# Nanobody design review: a DUF3343 protein from Coprothermobacter proteolyticus

The starting design is a 116-residue nanobody modelled against a DUF3343 domain-containing protein from Coprothermobacter proteolyticus, which it meets with its CDRs and a face of its framework. All structures and binding effects described here come from computation rather than experiment.

Target sequence: MEQHSTSGYYLITFPSVHHAMAFEDKARNGPLVFQLIPVPREISSSCGVAAKVQHITKEELLQLLREYNLSFSGVYFYADDGFSKPQRVL

Starting design: EVQLVESGGGLVQAGGSLGLSCSASGLTISGYIMGWYRQAPGKQREFVARISRGGDAFYADTVKGRFTISRDNAKNTVYLQMNSLKPEDTAVYYCSSAGINSPEYWGQGTLVTVSS

Predicted complex (target, then binder):
């Protein structure tokens, strides 16, 4: 019964602005609902830009990241419960 | 009110083919990423296919090469063509919509039963 479909979203972090821009270019017209946002304070990153990804399961996202051969530094899950800490999932 | 209505489910023998449709009302699908998911009895809902606004498709590994998702924006309809069906494909199939500034919408599902 447990699903990573708990209401929430994923955050993808990047090693550099170049990597974030390359992600955006590759994913812009693809099957991923995302938007670039400032990296939240609680996450340490070399790049101040992250991708917020919605409406996707963990398995879908990980498969898509592999198939698109996208470079990133980390993936976090943010639950919509208002009190859970983000959880690193990759 | 947004409605997604799946149709085309039924009983089919293993190795057979079946085409599903998802008609949308209250929502113009051209602005949305559309998808198909399925849920077998007693199992978690699983991803089947997604299609971008521009028609680029992405499939679960378990259905690649057998299933084809497509969209017809003029008819406001999404399709799932299922070939080489296996008993493991037996499930209720759901259509979904996804967009940045929109809640996720789901249909009520259509049952596909694949007999051996």
């Amino acid at each position: 019964m447990e699903q990573h479909s708990t209401s929430g979203y994923y955050l993808i972090t990047f090693p550099s602005v170049h990597h974030a821009m390359a992600f955006e270019d590759k994913a812009r017209n693809g099957p991923l609902v995302f938007q670039l946002i400032p990296v939240p304070r609680e996450i340490s990153s070399s790049c101040g830009v992250a991708a917020k990804v919605q409406h996707i399961t963990k398995e879908e996202l990980l498969q898509l990241l592999r198939e698109y051969n996208l470079s990133f530094s980390g993936v976090y899950f943010y639950a919509d419960d208002g009190f859970s800490k983000p959880q690193r999932v990759l | 009110e947004v409605q997604l209505v799946e149709s085309g489910g039924g009983l089919v023998q293993a190795g057979g083919s079946l085409g599903l449709s998802c008609s949308a009302s209250g929502l113009t699908i051209s602005g949305y990423i559309m998808g198909w998911y399925r849920q077998a009895p007693g199992k978690q809902r699983e991803f089947v296919a997604r299609i971008s606004r521009g028609g680029d498709a992405f499939y679960a590994d378990t259905v690649k090469g057998r299933f084809t998702i497509s969209r017809d924006n003029a008819k406001n309809t999404v399709y799932l063509q299922m070939n080489s069906l296996k008993p493991e494909d037996t499930a209720v199939y759901y259509c979904s919509s996804a967009g940045i500034n929109s809640p996720e919408y789901w249909g009520q599902g259509t049952l596909v039963t694949v007999s051996s």

Numbering runs sequentially along each chain, without an antibody scheme. The binder's CDR1 and CDR2 cover target residues N29 to V33, while CDR3 gathers around target H55. CDR2 and the framework also face a target helix, where binder Y37, F47 and R50 surround E60, binder D61 hydrogen-bonds to Q63, and binder K64 forms a salt bridge with E67. This is the first working design.

## Round 1: I33A, A98H and G99L

With I33A, A98H and G99L, the variant ranks far below the working design. Binder I33 in CDR1 normally rests on target P31, L32 and V33, while in CDR3, A98 touches target H55 and the G99 backbone hydrogen-bonds to it. The variant has no reliable placement, so lost hydrophobic contact and crowding near H55 are only possible explanations.

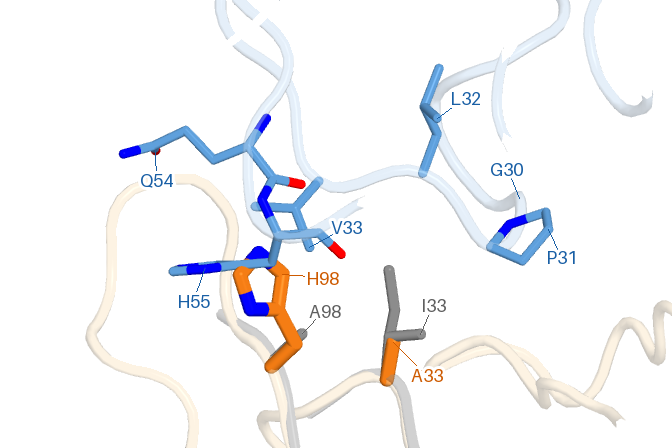
I33A and A98H overlaid on the earlier pose near target P31, V33 and H55, with old side chains gray, new ones orange and target residues blue. Throughout, dashed lines are the polar contacts of just the one model drawn; the text follows the consensus of the predictions, so the two can differ.

## Round 2: F58S and E104S

Computed binding goes down sharply with F58S and E104S. Binder F58 in CDR2 spans target P31 and the helix residues Q63, L64 and E67, and binder E104 in CDR3 lies against target H55. No dependable pose emerges, perhaps because serine cannot fill the space the ring leaves. The starting design stays.

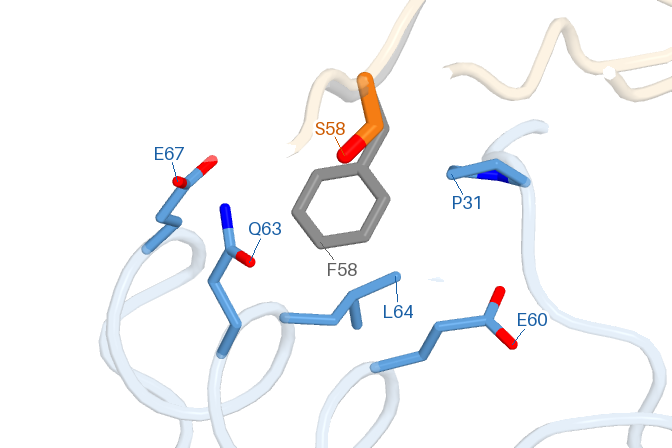
F58S overlaid on the earlier pose near target P31, Q63, L64 and E67.

## Round 3: G99A, N101D and E104Q

The CDR3 replacements G99A, N101D and E104Q are together predicted to be advantageous. Where binder N101 has no steady partner, D101 forms a salt bridge with target K52, a hydrogen bond to Q35 and a backbone hydrogen bond to Q54. Neighbouring binder I100, already on target V33, now also rests on F34, Q35 and Q54. Binder A99 and Q104 keep their predecessors' contacts with target H55.

The new carboxylate may draw the loop onto the target's strands, and alanine may stiffen it, but no replacement is tested alone. All three enter the working design.

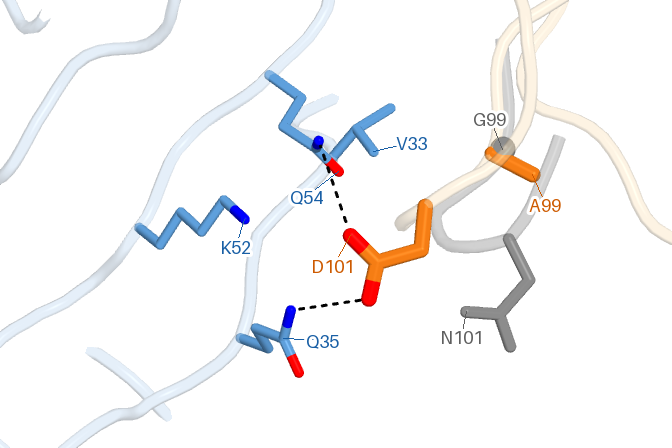
G99A and N101D with target V33, Q35, K52 and Q54.

## Round 4: I33L and S52D

Pairing I33L with S52D gives a far poorer predicted binder, and neither is kept. Binder S52 in CDR2 hydrogen-bonds to the backbone of target N29 and sits against G30. The new contacts are uncertain, but a charged aspartate may fit poorly so near the backbone, and leucine changes the shape offered to target P31, L32 and V33.

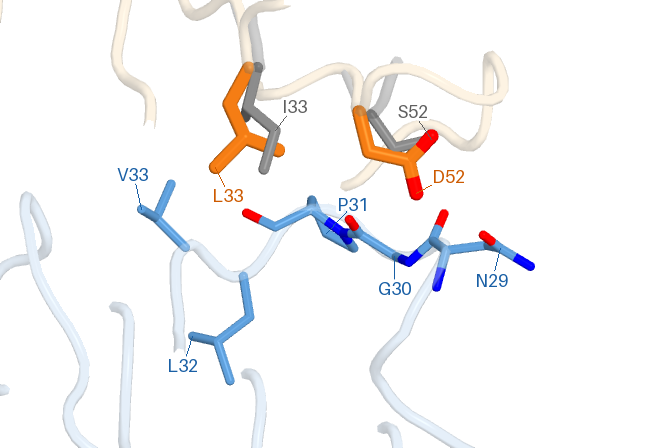
I33L and S52D overlaid on the earlier pose beside target N29 to V33.

## Round 5: R50I, F58Y and A99Y

The variant carrying R50I, F58Y and A99Y badly underperforms in silico. Binder R50 in CDR2 forms a salt bridge with target E60 and hydrogen-bonds to the backbones of P31 and H55, none of which an isoleucine side chain can do. The tyrosines add a hydroxyl near the target helix and bulk near H55. Without a trustworthy pose, these effects cannot be separated.

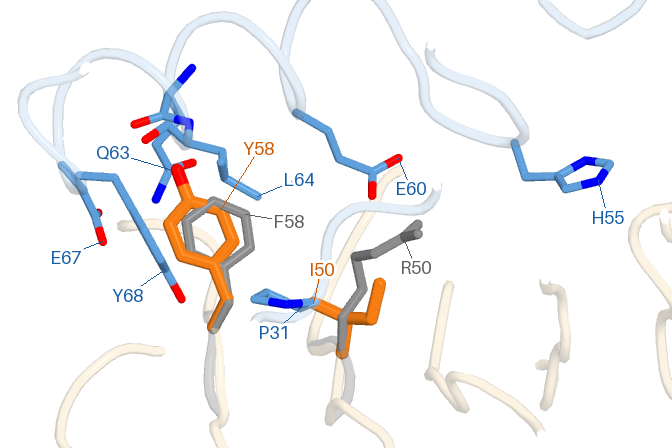
F58Y and R50I overlaid on the earlier pose near target P31, H55, E60 and L64.

## Round 6: I33M, Y59F and D101E

Together, I33M, Y59F and D101E are predicted to be severely damaging, and the binding position becomes uncertain. Methionine brings a more flexible chain to target P31, and glutamate may overreach the aspartate's partners, target Q35 and K52. Binder Y59 in CDR2 bonds to target Q63 through its backbone, which phenylalanine could in principle still do.

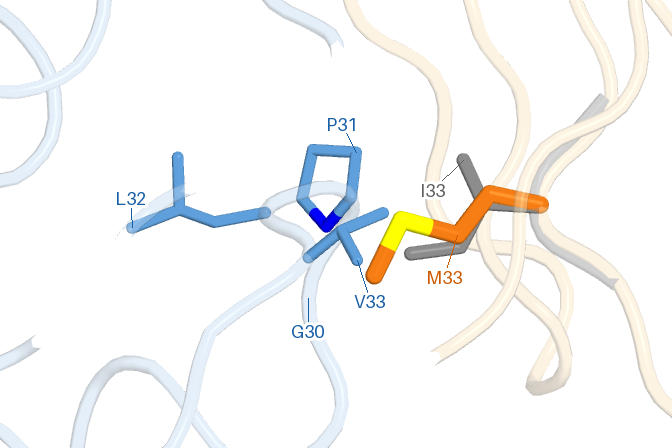
I33M overlaid on the earlier pose beside target G30 to V33.

## Round 7: I33S and S52Q

With I33S and S52Q, the design ranks much lower and cannot be placed with confidence. Serine offers little hydrophobic surface to target P31, L32 and V33, while glutamine may be too long to reproduce the short link from binder S52 to target N29.

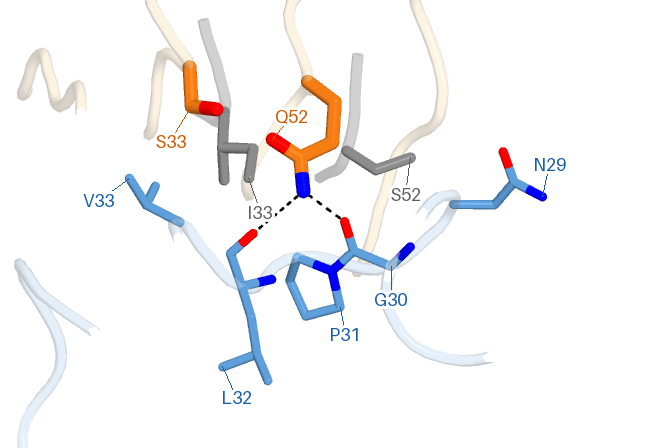
S52Q and I33S with target N29 to V33.

## Round 8: S52M and Y59Q

S52M and Y59Q send computed binding steeply down. Methionine lacks the hydroxyl suited to the target N29 backbone. Glutamine could keep the backbone bond to target Q63, though losing the ring might loosen CDR2. No reliable pose is available to test either idea.

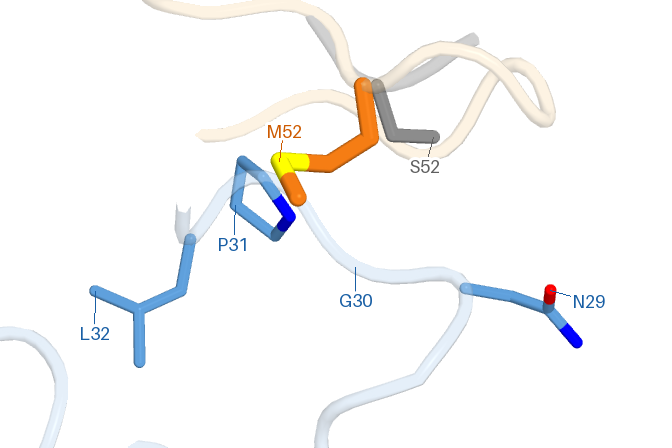
S52M overlaid on the earlier pose beside target N29 to L32.

## Round 9: F58Q and D101Y

Combining F58Q and D101Y makes a much poorer predicted binder, with no settled pose. A polar amide replaces the ring between target P31 and L64, and a bulky neutral ring replaces the charge facing target K52. Either change could account for the drop.

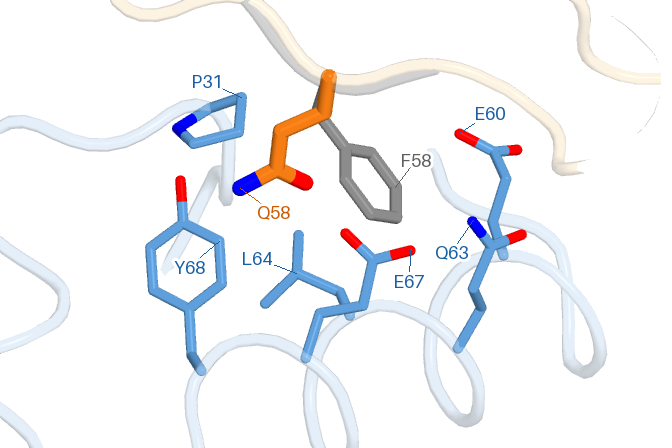
F58Q overlaid on the earlier pose near target P31, Q63, L64 and E67.

## Round 10: S52K and Q104N

The S52K and Q104N variant underperforms the working design in silico by a wide margin. Its contacts are unresolved. Lysine probably needs more room than serine beside target N29 and G30, and the shorter asparagine may reach target H55 less well.

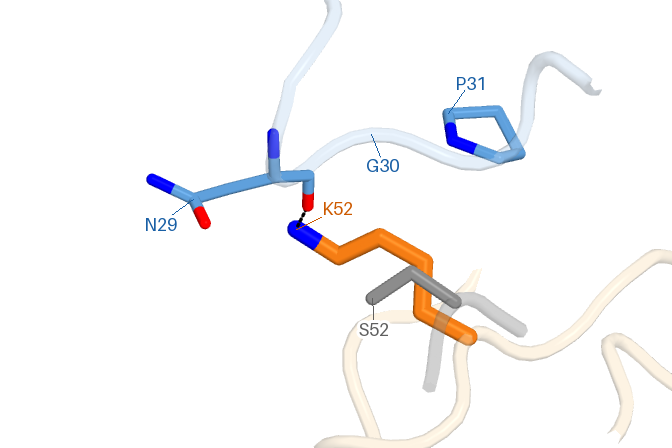
S52K with target N29, G30 and P31.

## Round 11: F58A, D101L and Q104E

After F58A, D101L and Q104E, computed binding falls a long way and no convincing pose remains. Alanine removes the ring from the target helix, and leucine cannot supply the polar bonds to target Q35 and K52. Q104E restores the starting residue beside target H55, making it a less likely cause.

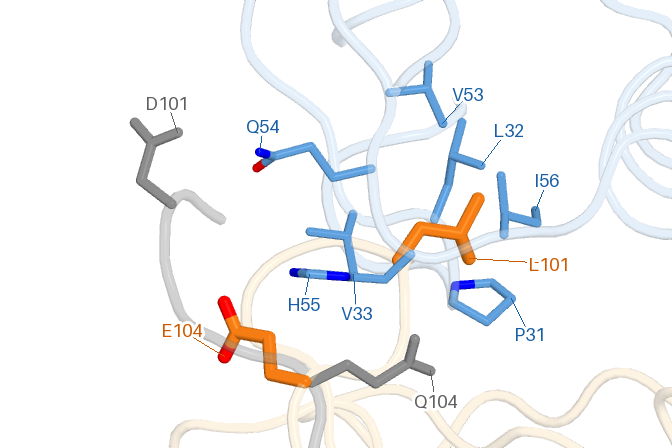
D101L and Q104E overlaid on the earlier pose near target V33, Q54 and H55.

## Round 12: R50Y and S52N

R50Y with S52N ranks far lower than the working design. Tyrosine has no positive charge for target E60, and asparagine, although able to hydrogen-bond, takes more room than serine beside target G30. The placement is too doubtful to show which matters more.

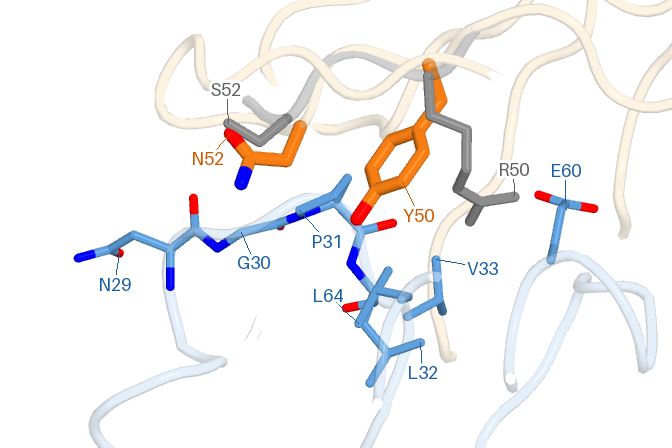
R50Y and S52N overlaid on the earlier pose near target N29, G30, P31 and E60.

## Round 13: I33P, F58M and A98V

The set I33P, F58M and A98V is predicted to be highly damaging and yields no dependable pose. All three positions stay nonpolar, which suggests that shape matters. Proline constrains the binder backbone near target P31, methionine lacks a flat ring for target L64, and valine adds bulk against target H55.

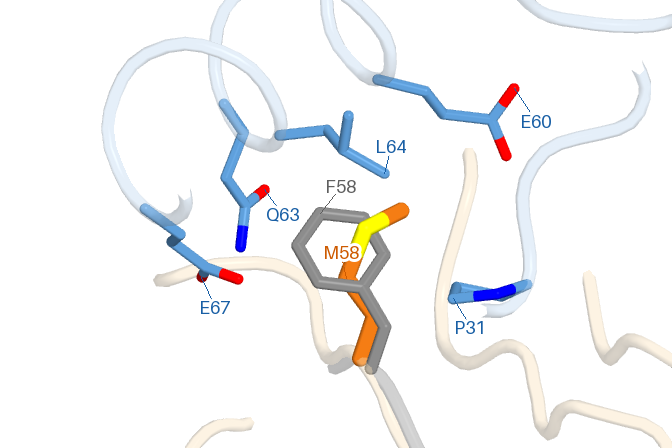
F58M with target P31, E60, Q63, L64 and E67.

## Round 14: D56E and Q104F

With D56E and Q104F, the design ranks lower. Binder D56 in CDR2 only grazes target N29 and P31, whereas the longer E56 lies against target Y68 and hydrogen-bonds to it. Binder F104 rests on target H55 as glutamine does, and binder R50 gains contact with target P31. These contacts do not explain the decline, and the working design is unchanged.

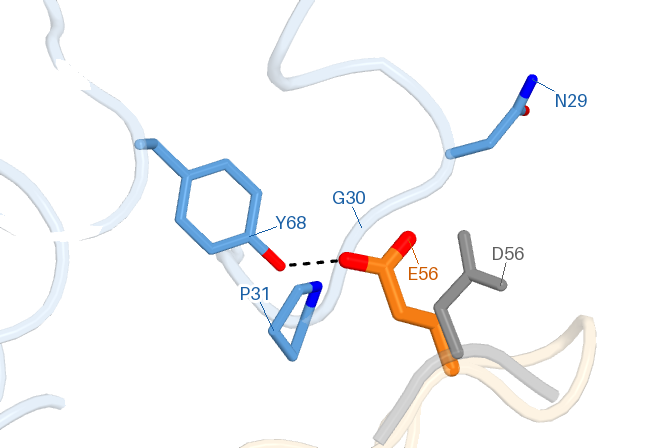
D56E with target N29, G30, P31 and Y68.

## Round 15: R50M, D56Y and A98K

R50M, D56Y and A98K produce a far poorer predicted binder whose position is uncertain. Methionine cannot reproduce arginine's salt bridge to target E60 or its bonds to the target backbone. Tyrosine near target N29 and lysine against target H55 may also crowd the interface.

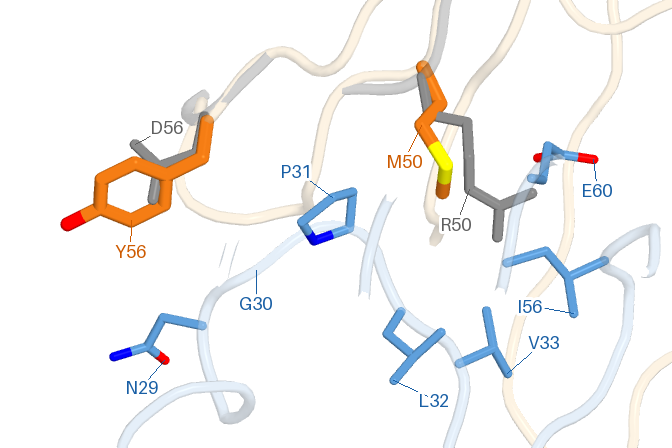
R50M and D56Y overlaid on the earlier pose near target N29, P31 and E60.

## Round 16: I33V and I100L

The I33V and I100L variant outperforms the working design in silico. Binder V33 still touches target P31 and V33 but no longer L32. Binder L100 stays on target V33, F34 and Q35 while leaving Q54, and binder D101 loses its salt bridge with target K52.

These losses do not explain the improvement. The hydrophobic side chains may simply sit more comfortably, with valine keeping isoleucine's branch next to the backbone. Both replacements are carried forward, with neither credited alone.

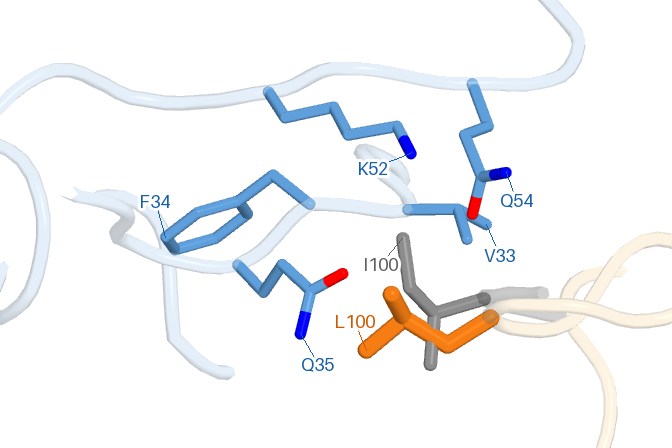
I100L with target V33, F34, Q35, K52 and Q54.

## Round 17: R50L, S52V and Y59Q

Computed binding drops heavily with R50L, S52V and Y59Q, and none is adopted. Leucine removes the charge facing target E60, and valine the hydroxyl facing target N29. These losses seem likelier causes than Y59Q, where the bond to target Q63 uses the backbone, but the pose is too uncertain to tell.

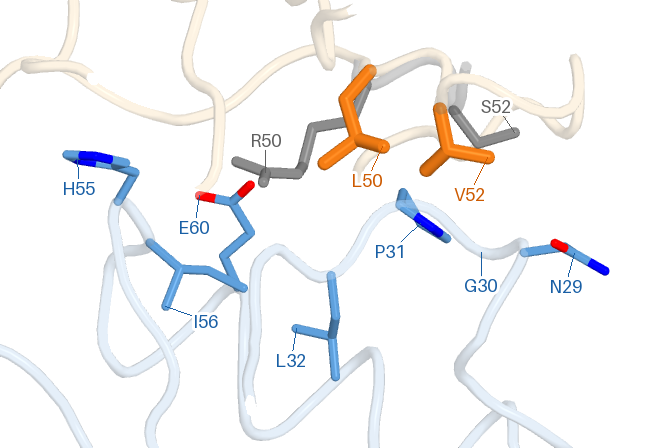
R50L and S52V overlaid on the earlier pose near target N29, P31, H55 and E60.

## The resulting design: I33V, G99A, I100L, N101D and E104Q

The best design combines the replacements from rounds 3 and 16. It ranks far higher than the start, and its interface is predicted with moderate confidence.

Final sequence: EVQLVESGGGLVQAGGSLGLSCSASGLTISGYVMGWYRQAPGKQREFVARISRGGDAFYADTVKGRFTISRDNAKNTVYLQMNSLKPEDTAVYYCSSAALDSPQYWGQGTLVTVSS

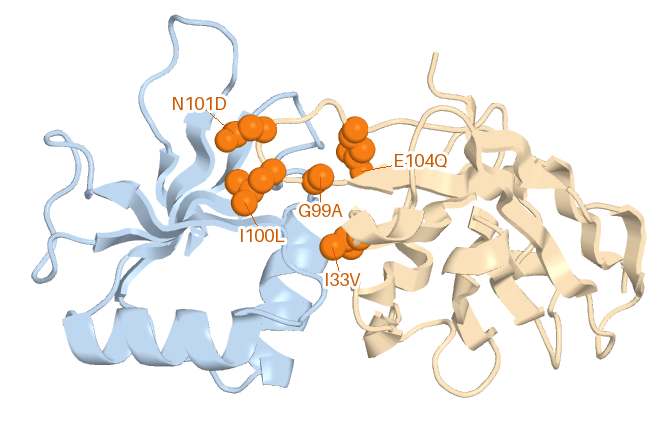
The whole final complex, with the target pale blue, the binder pale orange and side chains that differ from the start as orange spheres.

## What this target wants from a binder

The predictions favor keeping three CDR2 side chains: positively charged R50 for target E60 and the nearby backbone, small polar S52 against target N29 and G30, and aromatic F58 between target P31 and the helix. Every variant altering one ranks far lower, although each also carries other replacements. Binder framework residues Y37, F47, D61 and K64 contact the helix too, but alternatives are untested.

At binder position 33, the favored designs carry isoleucine or valine, both hydrophobic and beta-branched. In CDR3, they have small residues at 98 and 99 beside target H55, which also meets binder Q104 and the S102 backbone. An aliphatic residue at binder 100 covers target V33 to Q35. Aspartate at binder 101 appears in both improved designs, but finally keeps only its backbone bond to target Q54, so its salt bridge seems dispensable.

The predictions argue against combinations that neutralize binder position 50, enlarge 52, replace the phenylalanine at 58 or put bulky side chains at 98, 99 or 101. They favor modest changes of shape and charge in CDR1 and CDR3, and added contacts alone do not guarantee a better predicted binder.